Side-chain chemistry of a minibinder against arthropod ketohexokinase

The site on this arthropod ketohexokinase poses a mixed chemical problem. Aromatic and aliphatic side chains lie close to amides and carboxylates, so a binder must cover nonpolar surface while accommodating polar groups that give up water only at a cost. The starting point is a 93-residue minibinder. All structures here are computed, and every statement about binding reflects predicted interface quality without experimental support.

Target sequence: MGKKILCVGLCCLDLVMYCKSYPIEDSDQRSLSHSWQRGGNASNNCSVFAEFGIPVEILGTMSNDIGGQFMKEDFKKCGIFFENCHFYEEYESPVSSDWINVQNGSRTILFSNKNMPEVSFEDFKCLDLNNYSWIHFEEKCMWYQGRL

Starting binder: SRRLAPGATRNLYIEFPRAFAEEAAEDLAEIFADAMDADSMTMEVRDDGIDVTLSAKDGRRIFIDFRADDDDDDDDDDEVARYIMSVRRRSRR

Backbone model:
């Protein structure tokens, strides 16, 4: 029985546009393609750990909206545990609009959060910490530094 | 992107106090070592970061490097800093 890594922090929906060049303001242009991706630093770290076969869990806050459903399914596909996440009915998923210029690789990000609550110490206190070998906290969760 | 070609580098952004960088790097490296059933680990501390090499008996290797994302010399050692942890695997042959 291996202990898990716990990652605590942001989950958001990334809407990624791949562009030939940065769009001109006040114009109507087409992208080369787009992608929906699960984002957020804690959430992304989980993906990397999972790719290397390391058991990993996310402790985050999510909506039950379409973005939250997408992220939940993506966690399942990646084998990332999310059972302790707090799901809200009354908040919308944070969204990142990412514009990638494919010619130079530049990345322009516009982030929107309609006051999704951050992971609280109360959410964290309910965990059985014996399940975790290492705990990563996003900067905003500085009320608790990594232990274990 | 969530998927990269085999052998590609994956980056994680992890925060911990500068004073604990070596301990955190060792702890994280041991987790990767357990996951791959590594039989050796070498860790080299340098001025610009920490390099770890993990090797398994079957010849698989994982290379991990930790670099501070902020090299401003005004930093307090007790202050939490952001590190880029780059992980790359290499299959034998």
């Amino acid at each position: 029985m291996g202990k898990k890594i716990l990652c605590v922090g942001l989950c958001c929906l990334d809407l990624v546009m791949y562009c030939k060049s940065y769009p001109i303001e006040d114009s109507d242009q087409r992208s080369l393609s787009h992608s929906w991706q699960r984002g957020g630093n804690a959430s992304n770290n989980c993906s990397v750990f999972a790719e290397f076969g390391i058991p990993v869990e996310i402790l985050g806050t999510m909506s039950n909206d379409i973005g939250g459903q997408f992220m939940k399914e993506d966690f399942k596909k990646c084998g990332i545990f999310f059972e302790n996440c707090h799901f809200y009915e009354e908040y919308e998923s944070p969204v990142s609009s990412d514009w990638i210029n494919v010619q130079n690789g530049s990345r322009t990000i516009l982030f929107s959060n309609k006051n999704m609550p951050e992971v609280s110490f109360e959410d964290f206190k309910c965990l059985d910490l014996n399940n975790y070998s290492w705990i990563h906290f996003e900067e905003k969760c500085m009320w608790y530094q990594g232990r274990l | 992107s969530r998927r990269l070609a085999p052998g590609a580098t994956r980056n994680l952004y992890i925060e911990f106090p500068r004073a604990f960088a070596e301990e955190a790097a060792e702890d994280l490296a041991e987790i990767f070592a357990d996951a791959m059933d590594a039989d050796s680990m070498t860790m080299e501390v340098r001025d610009d970061g920490i390099d770890v090499t993990l090797s398994a008996k079957d010849g698989r290797r994982i290379f991990i490097d930790f670099r501070a994302d902020d090299d401003d010399d005004d930093d307090d050692d007790d202050e939490v800093a952001r590190y880029i942890m780059s992980v790359r695997r290499r299959s034998r042959r």

Initially, the binder's first strand lies along a target helix, with R10 and L12 supplying side-chain contacts and Y13 backbone hydrogen bonds. The binder's first helix sets L28, I31, F32 and A35 against nonpolar target residues. Every swap is on the binder, and each mutant is made from and compared with the running best, at first the starting design.

1. Introducing R10K, Y13F and A35G is predicted to lower binding sharply. K10 keeps the salt bridge to target E51 and the contact with V48, but loses arginine's packing against F52. F13 preserves the backbone hydrogen bonds to target N41 and N45, while G35 gives up alanine's contact with target I54. Lost nonpolar contact is a plausible cause, though no single swap can be blamed.

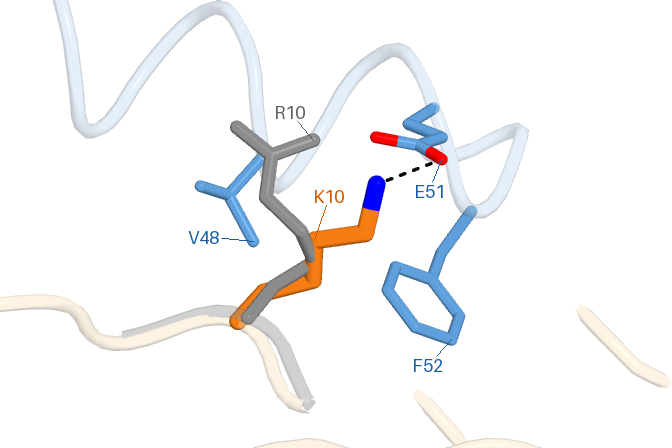
R10K beside target V48, E51 and F52, with the old side chain gray, the new one orange and target residues blue. The close-ups each come from a single predicted structure, whose polar contacts are dashed; the discussion ignores those that don't recur across predictions.

2. E26R on the binder leaves predicted binding flat against the running best. Neither side chain makes steady target contact from this position in the first helix, which probably explains why reversing the charge matters so little. The swap is not kept.

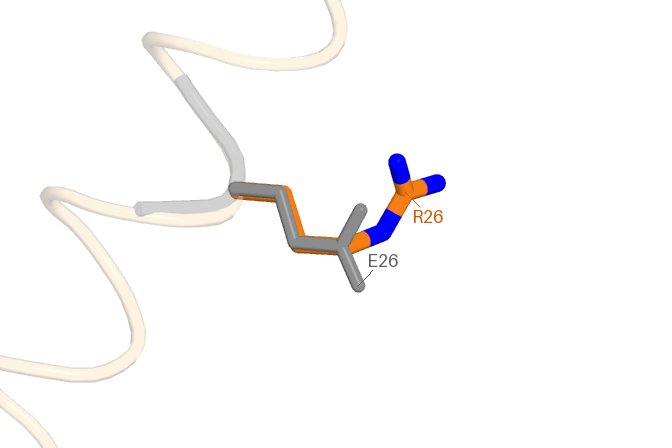
E26R, with no target residue near enough to be drawn.

3. I'd call A24S, F32K and I62T together a heavy loser for predicted binding. The mutant cannot be placed reliably on the target. Previously, A24 grazed target W134, F32 rested on F49, F52 and I54, and I62, in the fourth strand, met F52. All three swaps add polarity against nonpolar surface, a likely penalty whose shares cannot be separated.

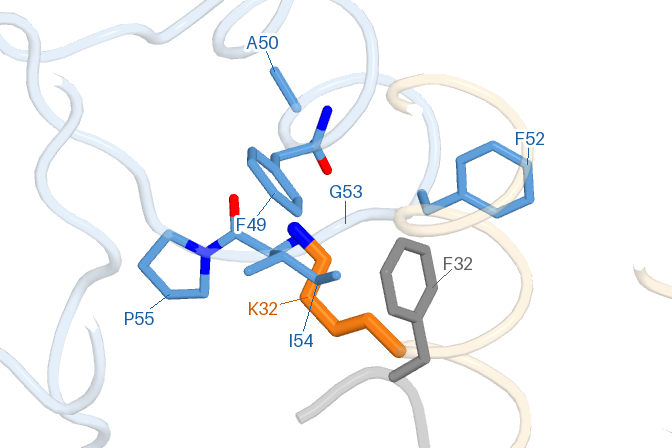
F32K, overlaid on the earlier design's pose, with target F49, A50, F52, G53, I54 and P55.

4. Introducing Y13R, F32Y and V87F is expected to weaken binding greatly. Again the model finds no dependable arrangement. Y13 bonded to the target through its backbone, whereas F32 and the fifth strand's V87 both touched target F52. An added hydroxyl and a bulkier neighbour might crowd that patch, but the new charge at position 13 could also contribute.

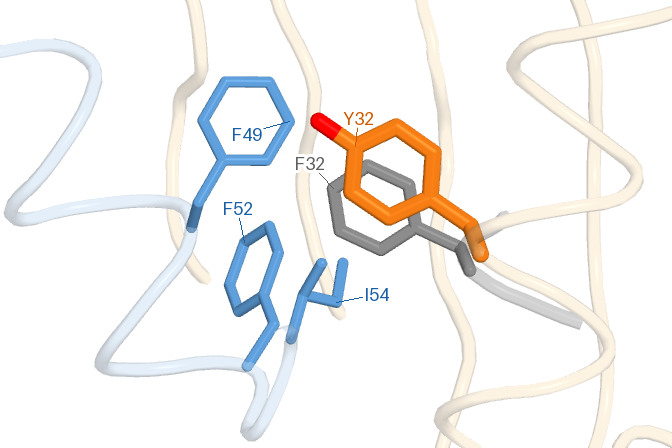
F32Y with target F49, F52 and I54.

5. R10E on the binder sends predicted binding far below the running best. Arginine paired with target E51 and lay against V48 and F52; glutamate retains only the V48 packing and brings a like charge near E51. The binder shifts, and its R89 forms a salt bridge with E51 instead, without rescuing the result. This lone swap suggests that position 10 matters through charge pairing, packing or both.

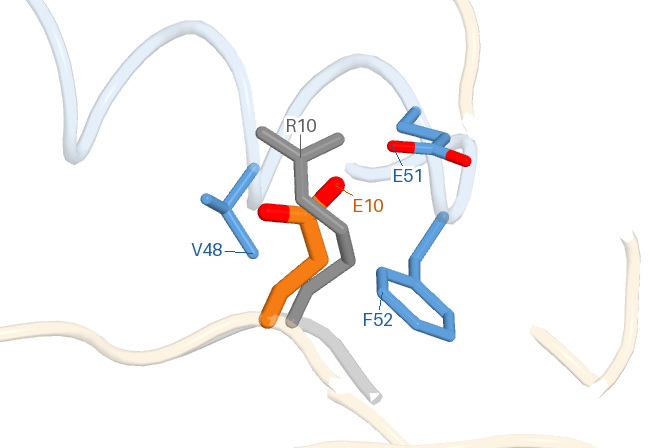
R10E with target V48, E51 and F52.

6. I'd call E15R, F32R and I62V a clear loser, with a large fall in predicted binding. No trustworthy pose emerges. E15 only brushed the target around N41 and H136 to E139, while F32 and I62 both leaned on target F52. Putting a charge on that aromatic surface is a reasonable suspect, although the other swaps are not cleared.

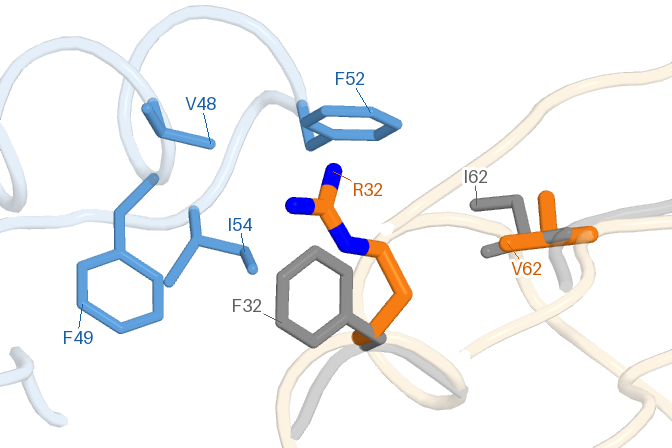
F32R and I62V, overlaid on the earlier design's pose, with target V48, F49, F52 and I54.

7. Introducing R2K should leave modelled binding intact. This loop position loses its salt bridge to target D74, and lysine finds no steady partner. Elsewhere, binder E15 gains contact with target E139, and binder I31 leaves target W134. The salt bridge appears dispensable, and the starting design remains the running best.

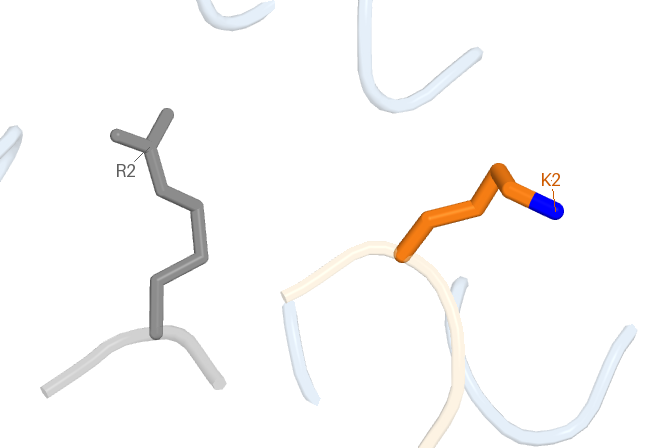
R2K, with the old binder overlaid on the new pose and no target residue close enough to draw.

8. I14L on the binder raises predicted binding above the running best. Isoleucine in this first-strand position touched target W134 and H136, whereas leucine touches only H136. The gain appears next door: binder E15 now makes a backbone hydrogen bond to target H136, bonds to the backbone of E139 and packs against that residue. Moving the side-chain branch away from the backbone may let the strand settle more closely. I14L is carried forward.

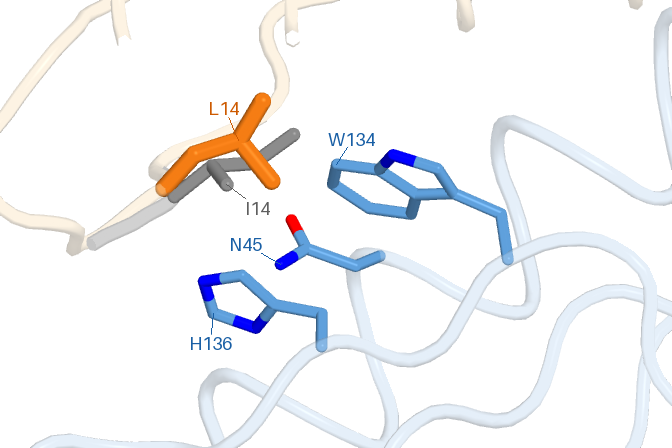
I14L with target N45, W134 and H136.

9. I'd call E15N, D74S and R89V neutral for predicted binding. N15 removes a like charge near target E139 and still packs there, but trades glutamate's hydrogen bonds for one to the backbone of target F137. V89 stays on target F52 while losing arginine's bond to the E51 backbone, and binder position 74 has no steady contact either way. Binder A24 and M36 gain contacts with target W134 and F52, respectively, as I31 and I62 lose them. These changes may cancel, and none is kept.

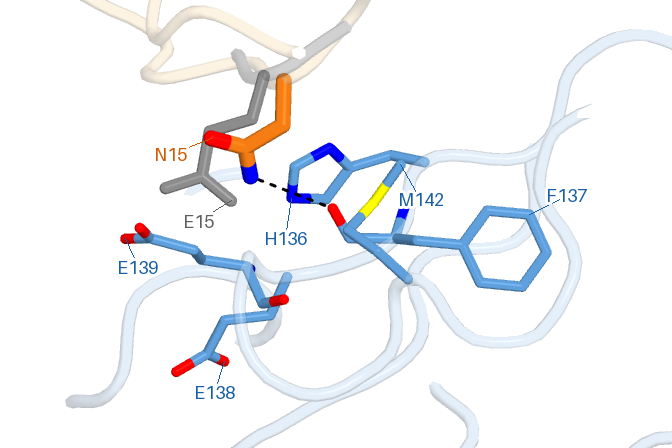
E15N with target H136, F137, E138, E139 and M142.

10. Introducing R10I, A35G and R82E is predicted to reduce binding severely, leaving the binder's placement uncertain. Isoleucine cannot reproduce the salt bridge to target E51, and glycine removes the methyl group that met target I54 and may loosen the helix. R82 had no steady target contact. The result fits earlier losses involving positions 10 and 35 without isolating either.

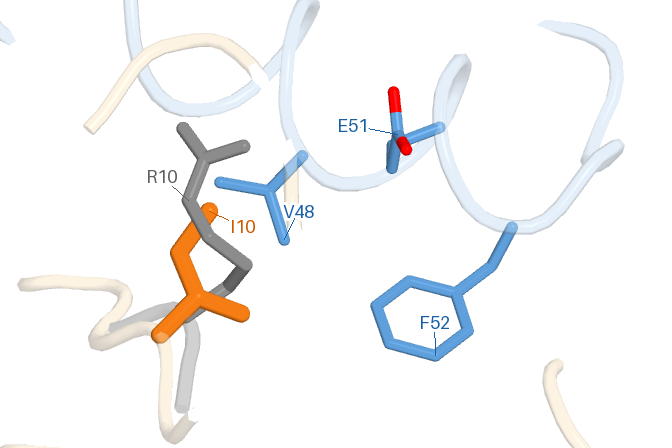
R10I with target V48, E51 and F52.

11. D34E on the binder holds computed binding level with the running best. Aspartate in the first helix had no lasting target contact, and the longer glutamate reaches target M1. Touching the chain terminus seems to add little, and the swap is dropped.

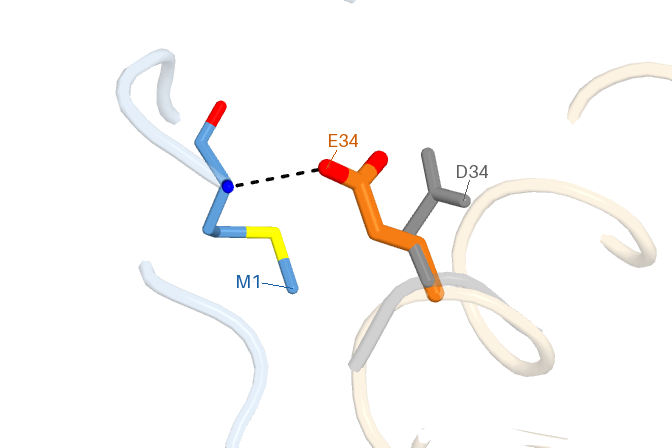
D34E with target M1.

12. I'd call F16L, D74S and E79P a winner for predicted binding. Phenylalanine at position 16 of the first strand made no steady target contact, but leucine packs against target W134. Positions 74 and 79 lie in a binder loop and lack steady contact before and after. The new packing is the most visible explanation, yet removing acidic charges or stiffening the loop with proline could also help. All three swaps join I14L in the running best.

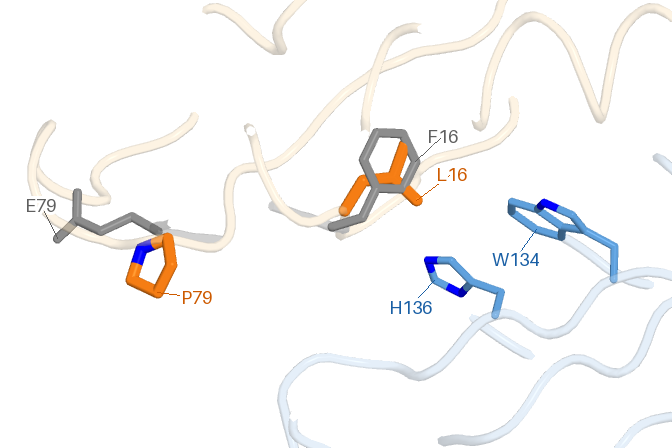
F16L and E79P with target W134 and H136.

13. Introducing F32D lowers predicted binding steeply. Phenylalanine covered target F49, F52 and I54, while aspartate only skims the last two. Binder I62 and R89 also lose F52, and R89 loses its bond to the target E51 backbone. A short, charged side chain probably both underfills the patch and resists burial. This isolated swap strengthens the suspicion raised by every earlier replacement of F32.

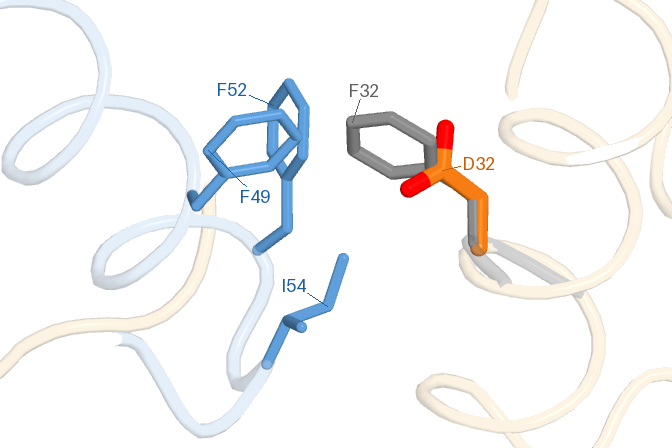
F32D with target F49, F52 and I54.

14. E15D on the binder keeps predicted binding even with the running best. Aspartate preserves the hydrogen bonds to target H136 and E139, the packing on E138 and E139, and the nearby like charge. Binder V80 also gains contact with target E139. Side-chain length seems to matter little here, and glutamate stays.

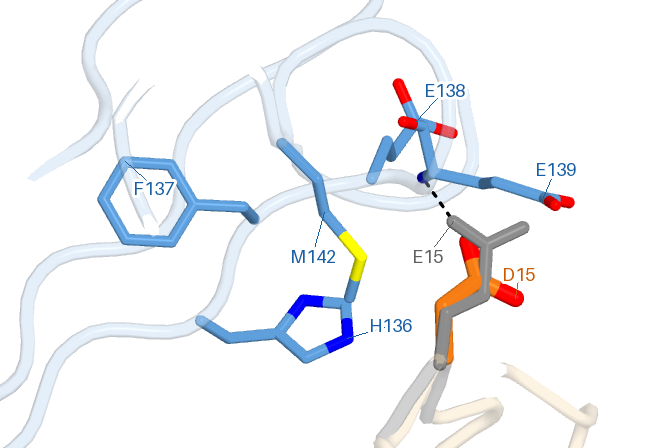
E15D with target H136, F137, E138, E139 and M142.

15. I'd call D27G a loser for predicted binding. Aspartate in the first helix only grazed target W134, and glycine gains a backbone hydrogen bond to target R147. However, binder E15 and L16 leave target H136 and W134 for Q145, while binder A24 picks up W134. Glycine may make the helix more flexible and disturb the strand's seating, so that the new contacts fail to compensate. The swap is discarded.

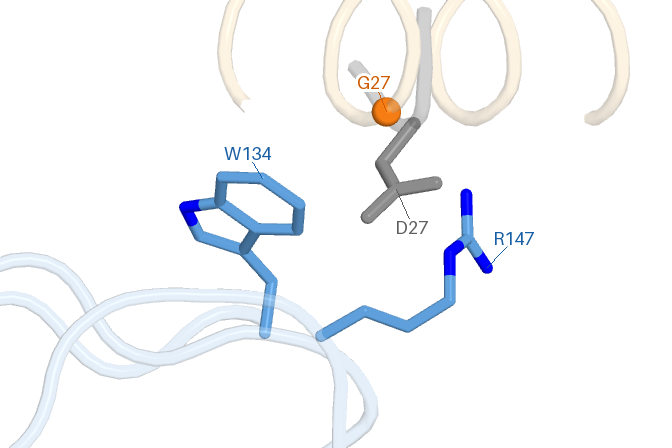
D27G with target W134 and R147.

The best design overall is mutant 12, carrying I14L, F16L, D74S and E79P. Its interface is modelled with confidence, and its predicted binding is far better than that of the starting design.

Final binder: SRRLAPGATRNLYLELPRAFAEEAAEDLAEIFADAMDADSMTMEVRDDGIDVTLSAKDGRRIFIDFRADDDDDSDDDDPVARYIMSVRRRSRR

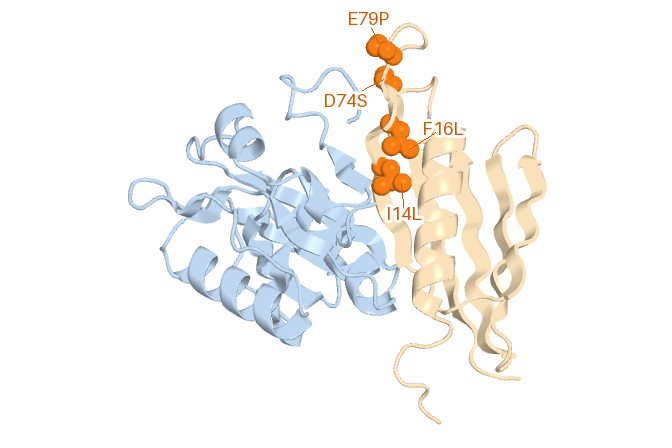
The final complex, with the target pale blue, the binder pale orange and side chains that differ from the start as orange spheres.

The predictions favor a binder that covers target F49, F52 and I54 with nonpolar side chains. Phenylalanine at binder position 32 is central, surrounded by L12, L28, I31, A35, I62 and V87. Arginine is preferred at position 10, where it pairs with target E51 while packing on V48 and F52. Along the first strand, the models favor backbone hydrogen bonds from position 13 to target N41 and N45, leucine at 14 against H136, and leucine at 16 against W134, although that last swap is tested only in combination. Position 15 accepts glutamate or aspartate, and asparagine in combination, while positions 2, 26 and 34 tolerate the swaps tried. The predictions argue against an acid at position 10 or 32, glycine at 27 and, less certainly, other polar side chains at 32 or glycine at 35.